Mutational analysis of a minibinder against a DMP19 domain protein

The target is a DNA mimic protein DMP19 C-terminal domain-containing protein from Bacillales, possibly a single domain of it, with the sequence: MKYKMRIEDLGTKEDIWNAVISAMCEYTFPTENEIANDTYMVYSYYSELESGGHEGLLNGFSWYIEEVGIVHYLQELTSNLKRIGAIDYSKIVKEYVGELWGLFQALENGEVDEEEFYEVVKKADSKYENLNGKLGELLENYFVIIYRDLIDIEG

The starting design is a 75-residue minibinder: MKSIRELREEIRELAEEYEDEEELREAILEVVEEFFEENGLSEKSLRLVEKALEEYPPYIHKFLQVLFFAYYKRR

In silico complex, binder last:
Amino acid sequence: MKYKMRIEDLGTKEDIWNAVISAMCEYTFPTENEIANDTYMVYSYYSELESGGHEGLLNGFSWYIEEVGIVHYLQELTSNLKRIGAIDYSKIVKEYVGELWGLFQALENGEVDEEEFYEVVKKADSKYENLNGKLGELLENYFVIIYRDLIDIEG
Amino acid sequence: MKSIRELREEIRELAEEYEDEEELREAILEVVEEFFEENGLSEKSLRLVEKALEEYPPYIHKFLQVLFFAYYKRR
């Protein structure tokens, strides 16, 4: 475990939320630690969607998608979302992210114009927004279950 | 008060403005520090972002991910 904390700093749900995020800030994705990989992937989905939508997600993970392939990435992401109870979010990923990846690459290669890409981004982002932030609640509940696997508790 | 989306856009603009990597890092750090102060974000969170900026080129996915990770910590 890379990130160290004292037990007295982990007394509340809010403390655990902050602790897991601090550990993810220092985490070098990916490793052999499956729980850390899974947590990084779902929290990255949340933070990217909250900060910049599906375009942000593609920018943040294009290096990984290029390495493992879009099919593998989609299987991992949807599986991890389902595991934490984020079924409606996994459906958005299944419906849009494969198409968005194709358009993202075509846009970067000059093969399509921006309007084609951003039209689909807008649809996917609207569906995300319509779920009214439920993902944050699901993540908070998940962090309470797994934080001991990510954090070395001292003292 | 600047939003996280506006900060993201400002960082993109800085990357277009600066040719020198160290000057770009300094410019990014300045706007991030100001953003953290304006939004009441903790010094612990800021240090995590500063560490990411030191370890990675300023415009790579890891730095931006750490910035966005830290923004959603609860205070």
């Amino acid at each position: 475990m890379k990130y160290k904390m004292r037990i007295e700093d982990l007394g509340t749900k809010e403390d655990i939320w902050n602790a897991v995020i601090s550990a993810m800030c220092e985490y070098t994705f990916p490793t052999e630690n499956e729980i850390a990989n899974d947590t990084y992937m779902v929290y990255s989905y949340y933070s990217e969607l909250e900060s910049g939508g599906h375009e942000g997600l593609l920018n943040g993970f294009s290096w990984y998608i290029e390495e493992v392939g879009i099919v593998h990435y989609l299987q991992e992401l949807t599986s991890n979302l389902k595991r934490i109870g984020a079924i409606d979010y996994s459906k958005i990923v299944k419906e849009y992210v494969g198409e968005l990846w194709g358009l993202f690459q075509a846009l970067e290669n000059g093969e399509v114009d921006e309007e084609e890409f951003y039209e689909v981004v807008k649809k996917a982002d609207s569906k995300y927004e319509n779920l009214n932030g439920k993902l944050g609640e699901l993540l908070e509940n998940y962090f309470v279950i797994i934080y001991r696997d990510l954090i070395d508790i001292e003292g | 008060m600047k939003s996280i989306r506006e900060l993201r856009e400002e960082i993109r603009e800085l990357a277009e403005e600066y040719e020198d990597e160290e000057e770009l890092r300094e410019a990014i750090l300045e706007v991030v520090e100001e953003f953290f102060e304006e939004n009441g974000l903790s010094e612990k969170s800021l240090r995590l972002v500063e560490k990411a900026l030191e370890e990675y080129p300023p415009y790579i996915h890891k730095f931006l991910q750490v910035l966005f990770f830290a923004y959603y910590k609860r205070r």

All structures and effects on binding described here are computed predictions, plausible estimates that have not been measured.

The site is mostly helical. Binder helix 4 places Phe69 among target Met24, Cys25, Tyr40, Tyr43, Ser44 and Ser47, and lays Tyr72 along target Tyr46, Ser47 and Glu50. In the following loop, binder Arg74 forms a salt bridge with target Glu140. Binder helix 1 rests near target Ser51 and Gly52, and helix 3 near target Ser22, Cys25 and Glu26. Each variant is built on and compared with the working design, the best sequence up to that point.

As far as predicted binding goes, R5K/S45A/K73M is highly beneficial. Binder Met73 gives up the lysine's hydrogen bond to target Ser22 but stays against Asn18 and Ile21. Binder Lys5 meets target Ser51 as the arginine did, and position 45 has no lasting contact either way. An uncharged side chain may suit the nonpolar Ile21, and alanine may steady helix 3, but their contributions cannot be separated. This variant becomes the working design.

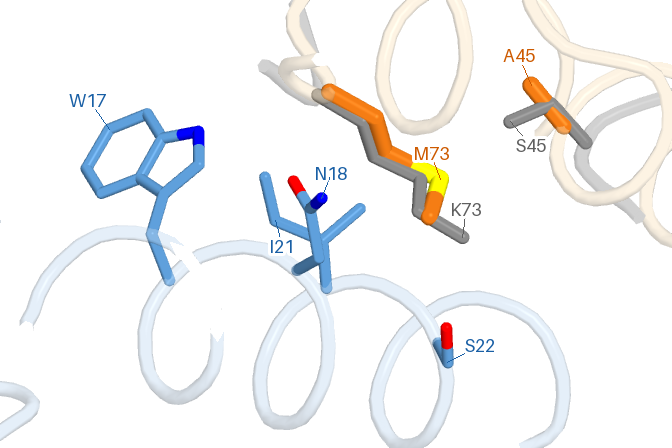
K73M and S45A with target Trp17, Asn18, Ile21 and Ser22, showing old side chains in gray, new ones in orange and target residues in blue. The close-ups each come from a single predicted structure, whose polar contacts are dashed; the discussion ignores those that don't recur across predictions.

For the I60S/F68G/Y72F variant, the interface is predicted to bind far worse. Glycine removes the binder ring that lay against target Glu48 and Ser51, and phenylalanine lacks the hydroxyl with which Tyr72 could hydrogen-bond to target Glu50 and Ser51. Binder Ile60 had no persistent contact. The variant cannot be placed reliably on the target, so the cause remains unclear.

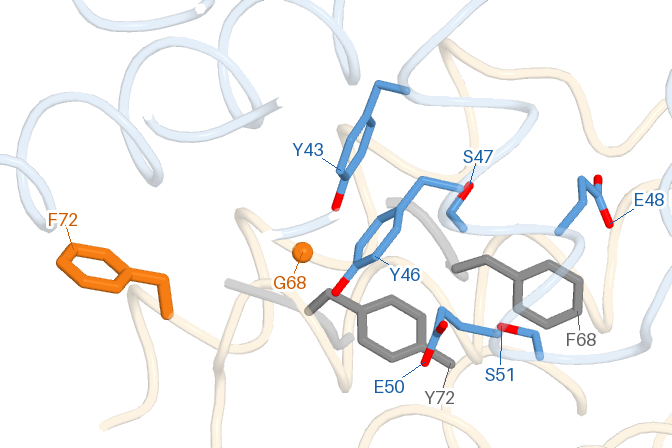
Y72F and F68G, overlaid on the working design's pose, near target Tyr46, Ser47, Glu48, Glu50 and Ser51.

With H61S/K62V/F69S/R74F in place, the binder is expected to bind far worse, and no dependable binding mode emerges. In the working design, His61 touches target Asn59, and Lys62 hydrogen-bonds to target Tyr40 and the Tyr27 backbone. Besides replacing these, the variant loses the large Phe69 ring and the Arg74 charge that paired with target Glu140. Any of these losses could contribute.

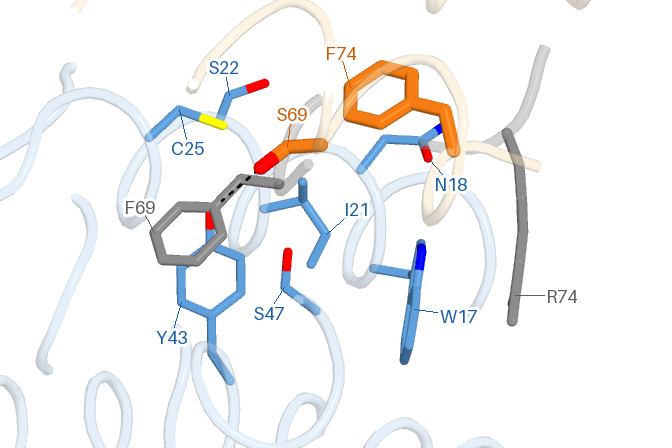
F69S and R74F with target Trp17, Asn18, Ile21, Cys25, Tyr43 and Ser47.

K51I/F68Y/M73Q is detrimental to modelled binding. Binder Ile51 only grazes target Glu26, where the lysine made a salt bridge. Binder Tyr68 adds contact with target Ser47, and Gln73 hydrogen-bonds to target Ser22 and the Asn18 backbone. These additions apparently do not compensate for the lost charge pair or the more polar side chain beside target Ile21.

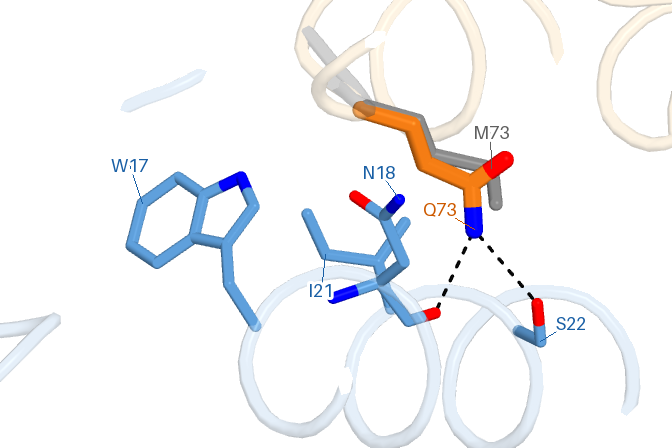
M73Q beside target Trp17, Asn18, Ile21 and Ser22.

The A70G/Y72E/R74E interface is computed to bind far worse. Binder Glu72 hydrogen-bonds to target Tyr46 but lies close to Glu50, while binder Glu74 faces target Glu140 in place of the former salt bridge. Position 70 remains at the fringe of the contact. Repulsion between like charges is the likely cost, and a new salt bridge from binder Arg8 to target Glu48 does not offset it.

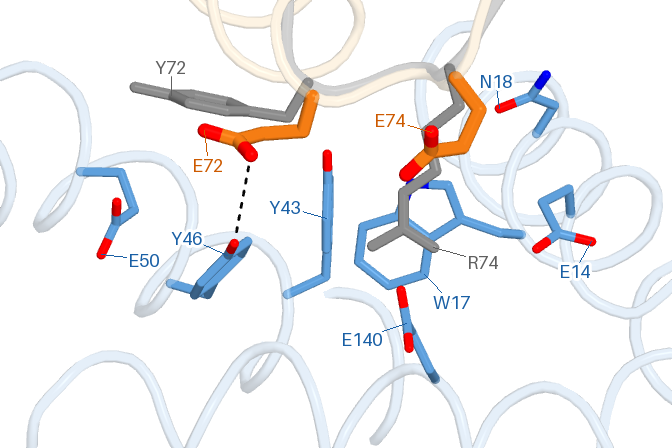
Y72E and R74E with target Glu14, Trp17, Tyr46, Glu50 and Glu140.

Carrying K44Q/F68G/Y72H, the binder is predicted to bind about the same. Binder His72 keeps a ring against target Tyr46 and Glu50 but loses the tyrosine's hydrogen bonds to Glu50 and Ser51. In exchange, binder Gln44 hydrogen-bonds to target Ser22, the Gly68 backbone bonds to target Ser47, and binder Arg8 engages target Glu48 and Ser51. Gains and losses seem to balance, and the working design is unchanged.

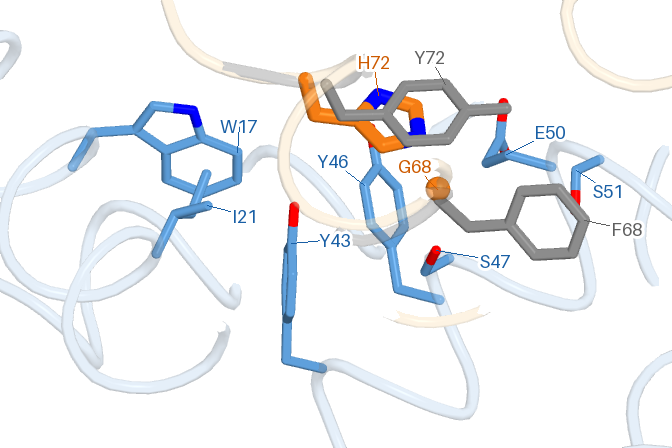
Y72H and F68G with target Trp17, Tyr46, Ser47, Glu50 and Ser51.

In terms of predicted binding, Q65E/F68G/Y72F is beneficial. Binder Glu65 keeps the hydrogen bond to target Tyr40 and now also lies against that residue. Binder Phe72 covers target Tyr46, Ser47 and Glu50, so the tyrosine hydroxyl appears dispensable here. The Gly68 backbone again bonds to target Ser47, and binder Arg8 pairs with target Glu48, perhaps using room left by the missing ring. F68G/Y72F fared badly alongside I60S, so its effect seems to depend on the accompanying mutations. This variant becomes the working design.

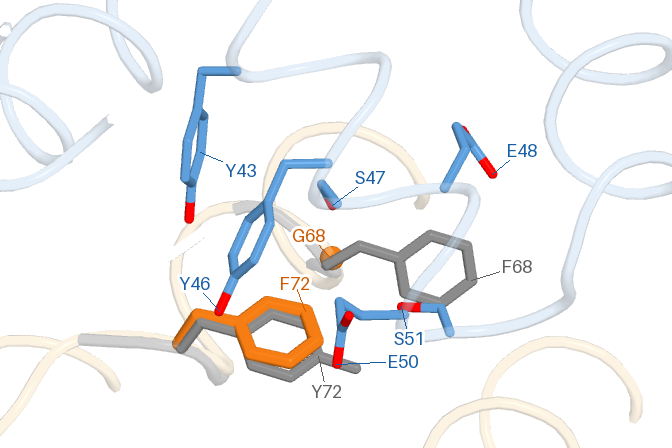
Y72F and F68G with target Tyr46, Ser47, Glu48, Glu50 and Ser51.

For R8A/A70S/F72S, the interface is expected to bind far worse. The binder's position on the target becomes uncertain, leaving only the former contacts to interpret. Alanine cannot replace the salt bridge from Arg8 to target Glu48, and serine is probably too small to cover target Tyr46 and Glu50 as Phe72 did. Binder Ala70 had only marginal contact.

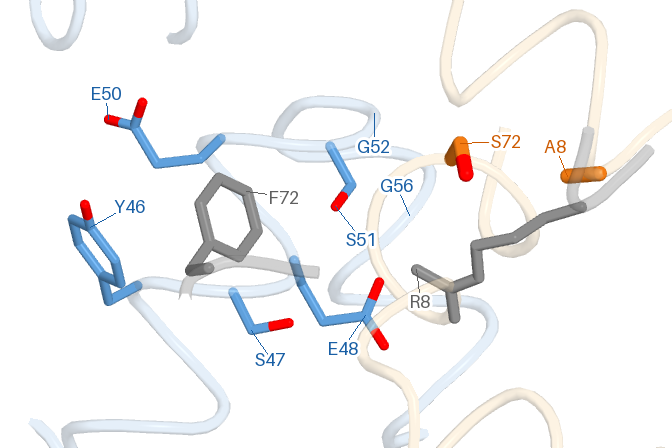
F72S and R8A, overlaid on the working design's pose, near target Tyr46, Glu48, Glu50 and Ser51.

With K5R/F69Y/M73I, the binder is modelled as binding far worse. Binder Tyr69 keeps the phenylalanine's neighbors and adds a hydrogen bond to target Tyr40, against which binder Glu65 no longer rests. Arg5 gains a hydrogen bond to the target Gly52 backbone, and Ile73 meets the same residues as methionine. These contacts do not explain so large a drop. Burying a hydroxyl at 69 or introducing a branched side chain at 73 may be costly.

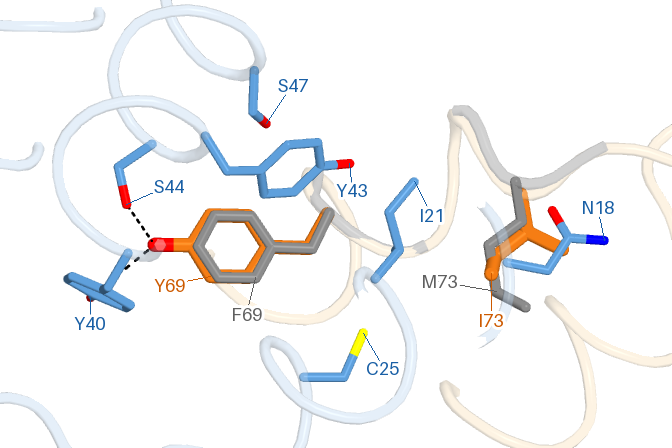
F69Y and M73I with target Asn18, Ile21, Cys25, Tyr40 and Tyr43.

M1G/R47E/Y59A/I60S is beneficial for computed binding. None of these binder positions holds a stable contact with the target before or after, so any explanation is indirect, perhaps a change in the binder's own conformation. This variant becomes the working design. It now contains all of I60S/F68G/Y72F, which was unfavorable in an earlier background.

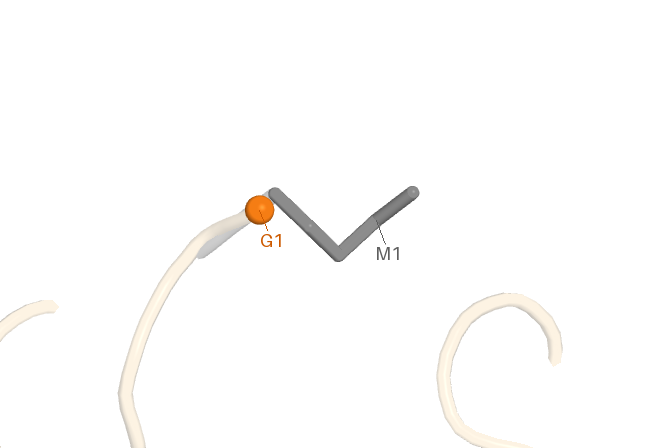
M1G, with no target residue near enough to be drawn.

The interface of the R8M/A15K/E65Q/R74P variant is predicted to bind far worse. Binder Met8 loses the salt bridge to target Glu48. Binder Pro74 still touches target Glu14, Trp17 and Asn18 but forfeits the arginine's salt bridges to Glu14 and Glu140 and its backbone hydrogen bond to Asn18. Gln65 keeps the hydrogen bond to target Tyr40, and Lys15 stays off the interface. The loss of positive partners for the target's glutamates is a likely cause.

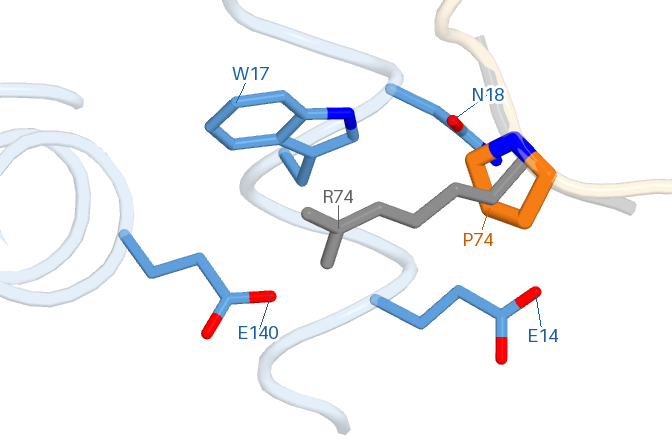
R74P with target Glu14, Trp17, Asn18 and Glu140.

Once E65L/F72M/M73F is introduced, the binder is expected to bind worse. Binder Leu65 lies against target Tyr40 and Glu48, but its side chain cannot hydrogen-bond. Met72 reaches target Tyr43, Tyr46 and Glu50 while leaving Ser47, and Phe73 retains the methionine's contacts. The missing bond at 65, or a flexible chain replacing a flat ring at 72, could account for the decline.

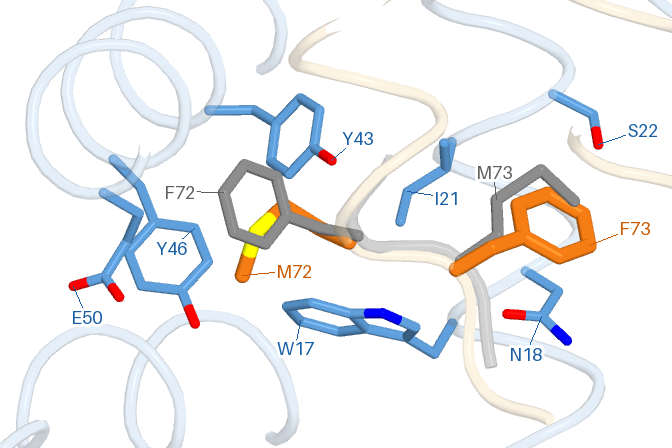
F72M and M73F with target Trp17, Asn18, Ile21, Tyr43, Tyr46 and Glu50.

As far as modelled binding goes, V66I/F69V/F72K is strongly detrimental. Binder Val69 still touches target Met24, Cys25 and Tyr43 but falls short of Tyr40, Ser44 and Ser47, which suggests an underfilled pocket. Binder Lys72 lies along target Tyr46 and Glu50 without forming a salt bridge, and Ile66 meets target Cys25 as valine did. Binder Arg74 also loses its pairing with target Glu14.

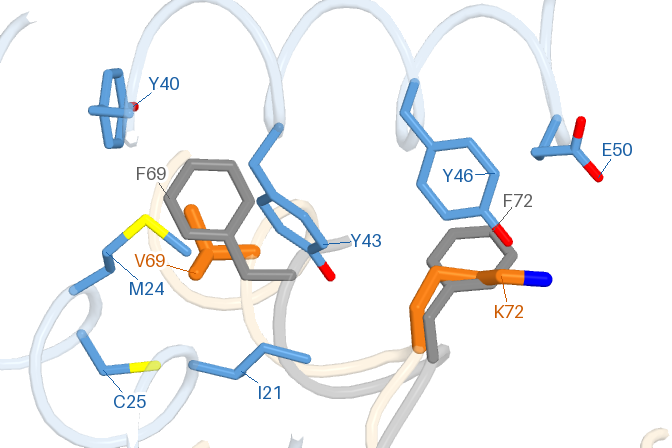
F69V and F72K with target Met24, Cys25, Tyr40, Tyr43, Tyr46 and Glu50.

For the L48M/F69D/F72Q/R74Q variant, the interface is computed to bind far worse. Binder Asp69 and Gln72 hydrogen-bond to target Tyr43 and Tyr46, respectively, but cover less of the site than the rings did. Gln74 replaces the arginine's salt bridges with a hydrogen bond to target Glu140, Met48 loses target Ser22, and binder Lys51 no longer pairs with target Glu26. New hydrogen bonds seem a poor exchange for aromatic packing and charge pairs, particularly with a carboxylate in a partly nonpolar pocket.

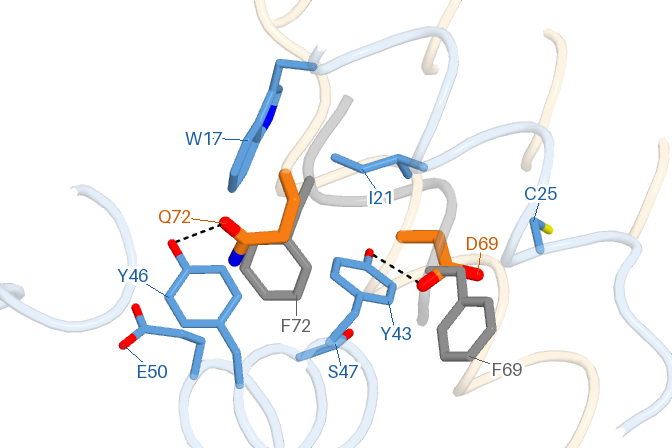
F69D and F72Q with target Ile21, Cys25, Tyr43, Tyr46 and Glu50.

With I4K/E65R/R75K in place, the binder is predicted to bind worse. Binder Arg65 keeps its hold on target Tyr40 and adds a salt bridge to Glu48, contact with Phe61 and a hydrogen bond to the Gly60 backbone. Lys4 stays against target Ser51, position 75 remains unengaged, and binder Lys5 leaves target Gly52. The richer contacts do not explain the result, although positive charge accumulating near binder Arg8 may play a part.

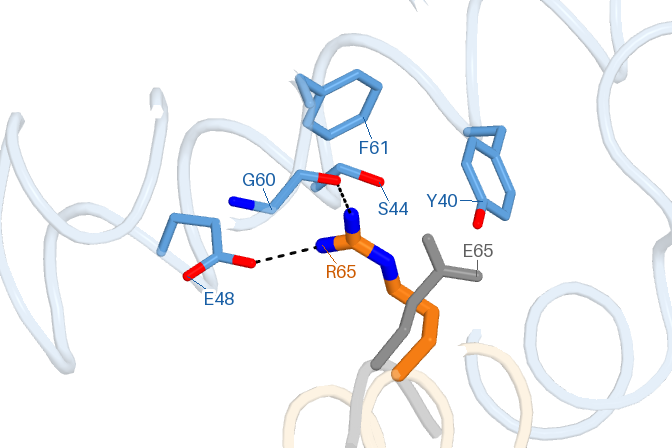
E65R with target Tyr40, Ser44, Glu48, Gly60 and Phe61.

F72L/M73Q/R74Y is highly detrimental to expected binding. Binder Tyr74 has no sustained contact, so the links to target Glu14, Trp17, Asn18 and Glu140 disappear from this position. Leu72 keeps the ring's packing partners but loses the backbone hydrogen bond to target Trp17. The end of the binder appears to shift, and new bonds from Gln73 to target Asn18 and from Arg75 to target Glu50 do not make up the difference.

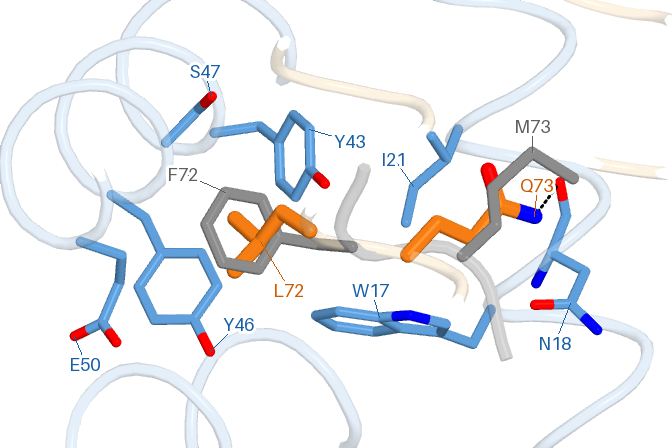
F72L and M73Q with target Trp17, Asn18, Ile21, Tyr46, Ser47 and Glu50.

The I4V/R8W/K51Y interface is modelled as binding far worse. Binder Val4 and Trp8 both disengage, giving up the contact with target Ser51 and the salt bridge to Glu48. Binder Tyr51 touches target Glu26 but has no charge to pair with it. Since helix 4 is unmutated, the result suggests that the flanking helices make a substantial contribution.

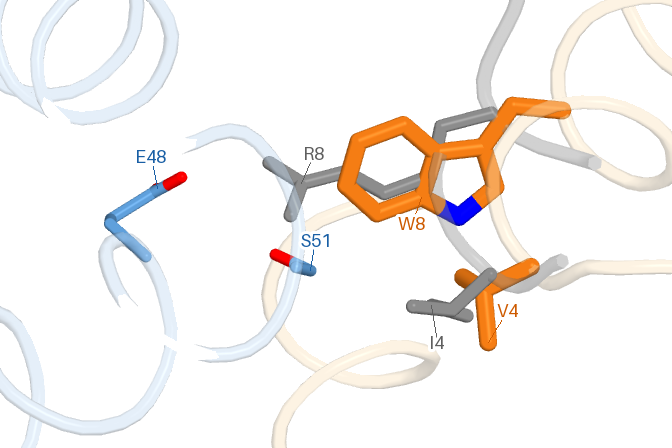
R8W and I4V with target Glu48 and Ser51.

The best design overall combines R5K/S45A/K73M, Q65E/F68G/Y72F and M1G/R47E/Y59A/I60S. It is predicted to bind far better than the starting design, with a confidently modelled interface, and its sequence is: GKSIKELREEIRELAEEYEDEEELREAILEVVEEFFEENGLSEKALELVEKALEEYPPASHKFLEVLGFAYFMRR

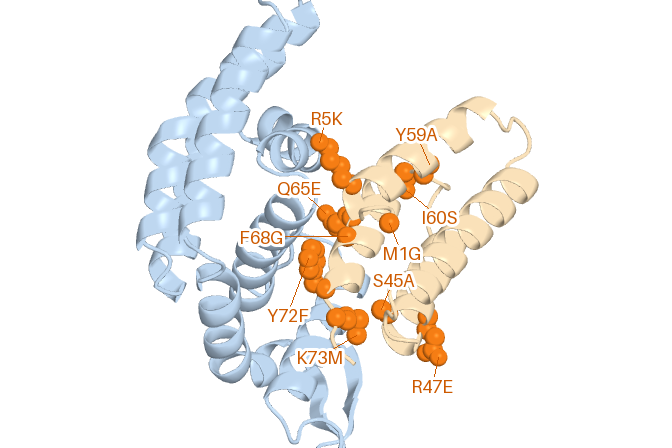
The whole final complex, with the target in pale blue, the binder in pale orange and side chains that differ from the start as orange spheres.

The predictions favor a binder with an aromatic center and positive charges around it. At the center, Phe69 fills the pocket lined by target Met24, Cys25, Tyr40 and Tyr43, and Phe72 lies over target Tyr46, Ser47 and Glu50, where tyrosine and histidine also appear tolerable. At the edges, binder Arg8 pairs with target Glu48, Lys51 with target Glu26, and Arg74 with target Glu14 and Glu140. The favored supporting residues are Glu65 against target Tyr40, Gly68 close to target Ser47, and an uncharged Met73 beside target Ile21.

The predictions disfavor variants that make position 69 smaller or more polar, remove the ring at 72, place acidic side chains at 72 and 74, or give up the peripheral salt bridges. Extra hydrogen bonds do not by themselves signal better predicted binding. Because every variant carries several mutations, these preferences are inferred from combinations, and they can depend on the rest of the binder, including residues away from the target.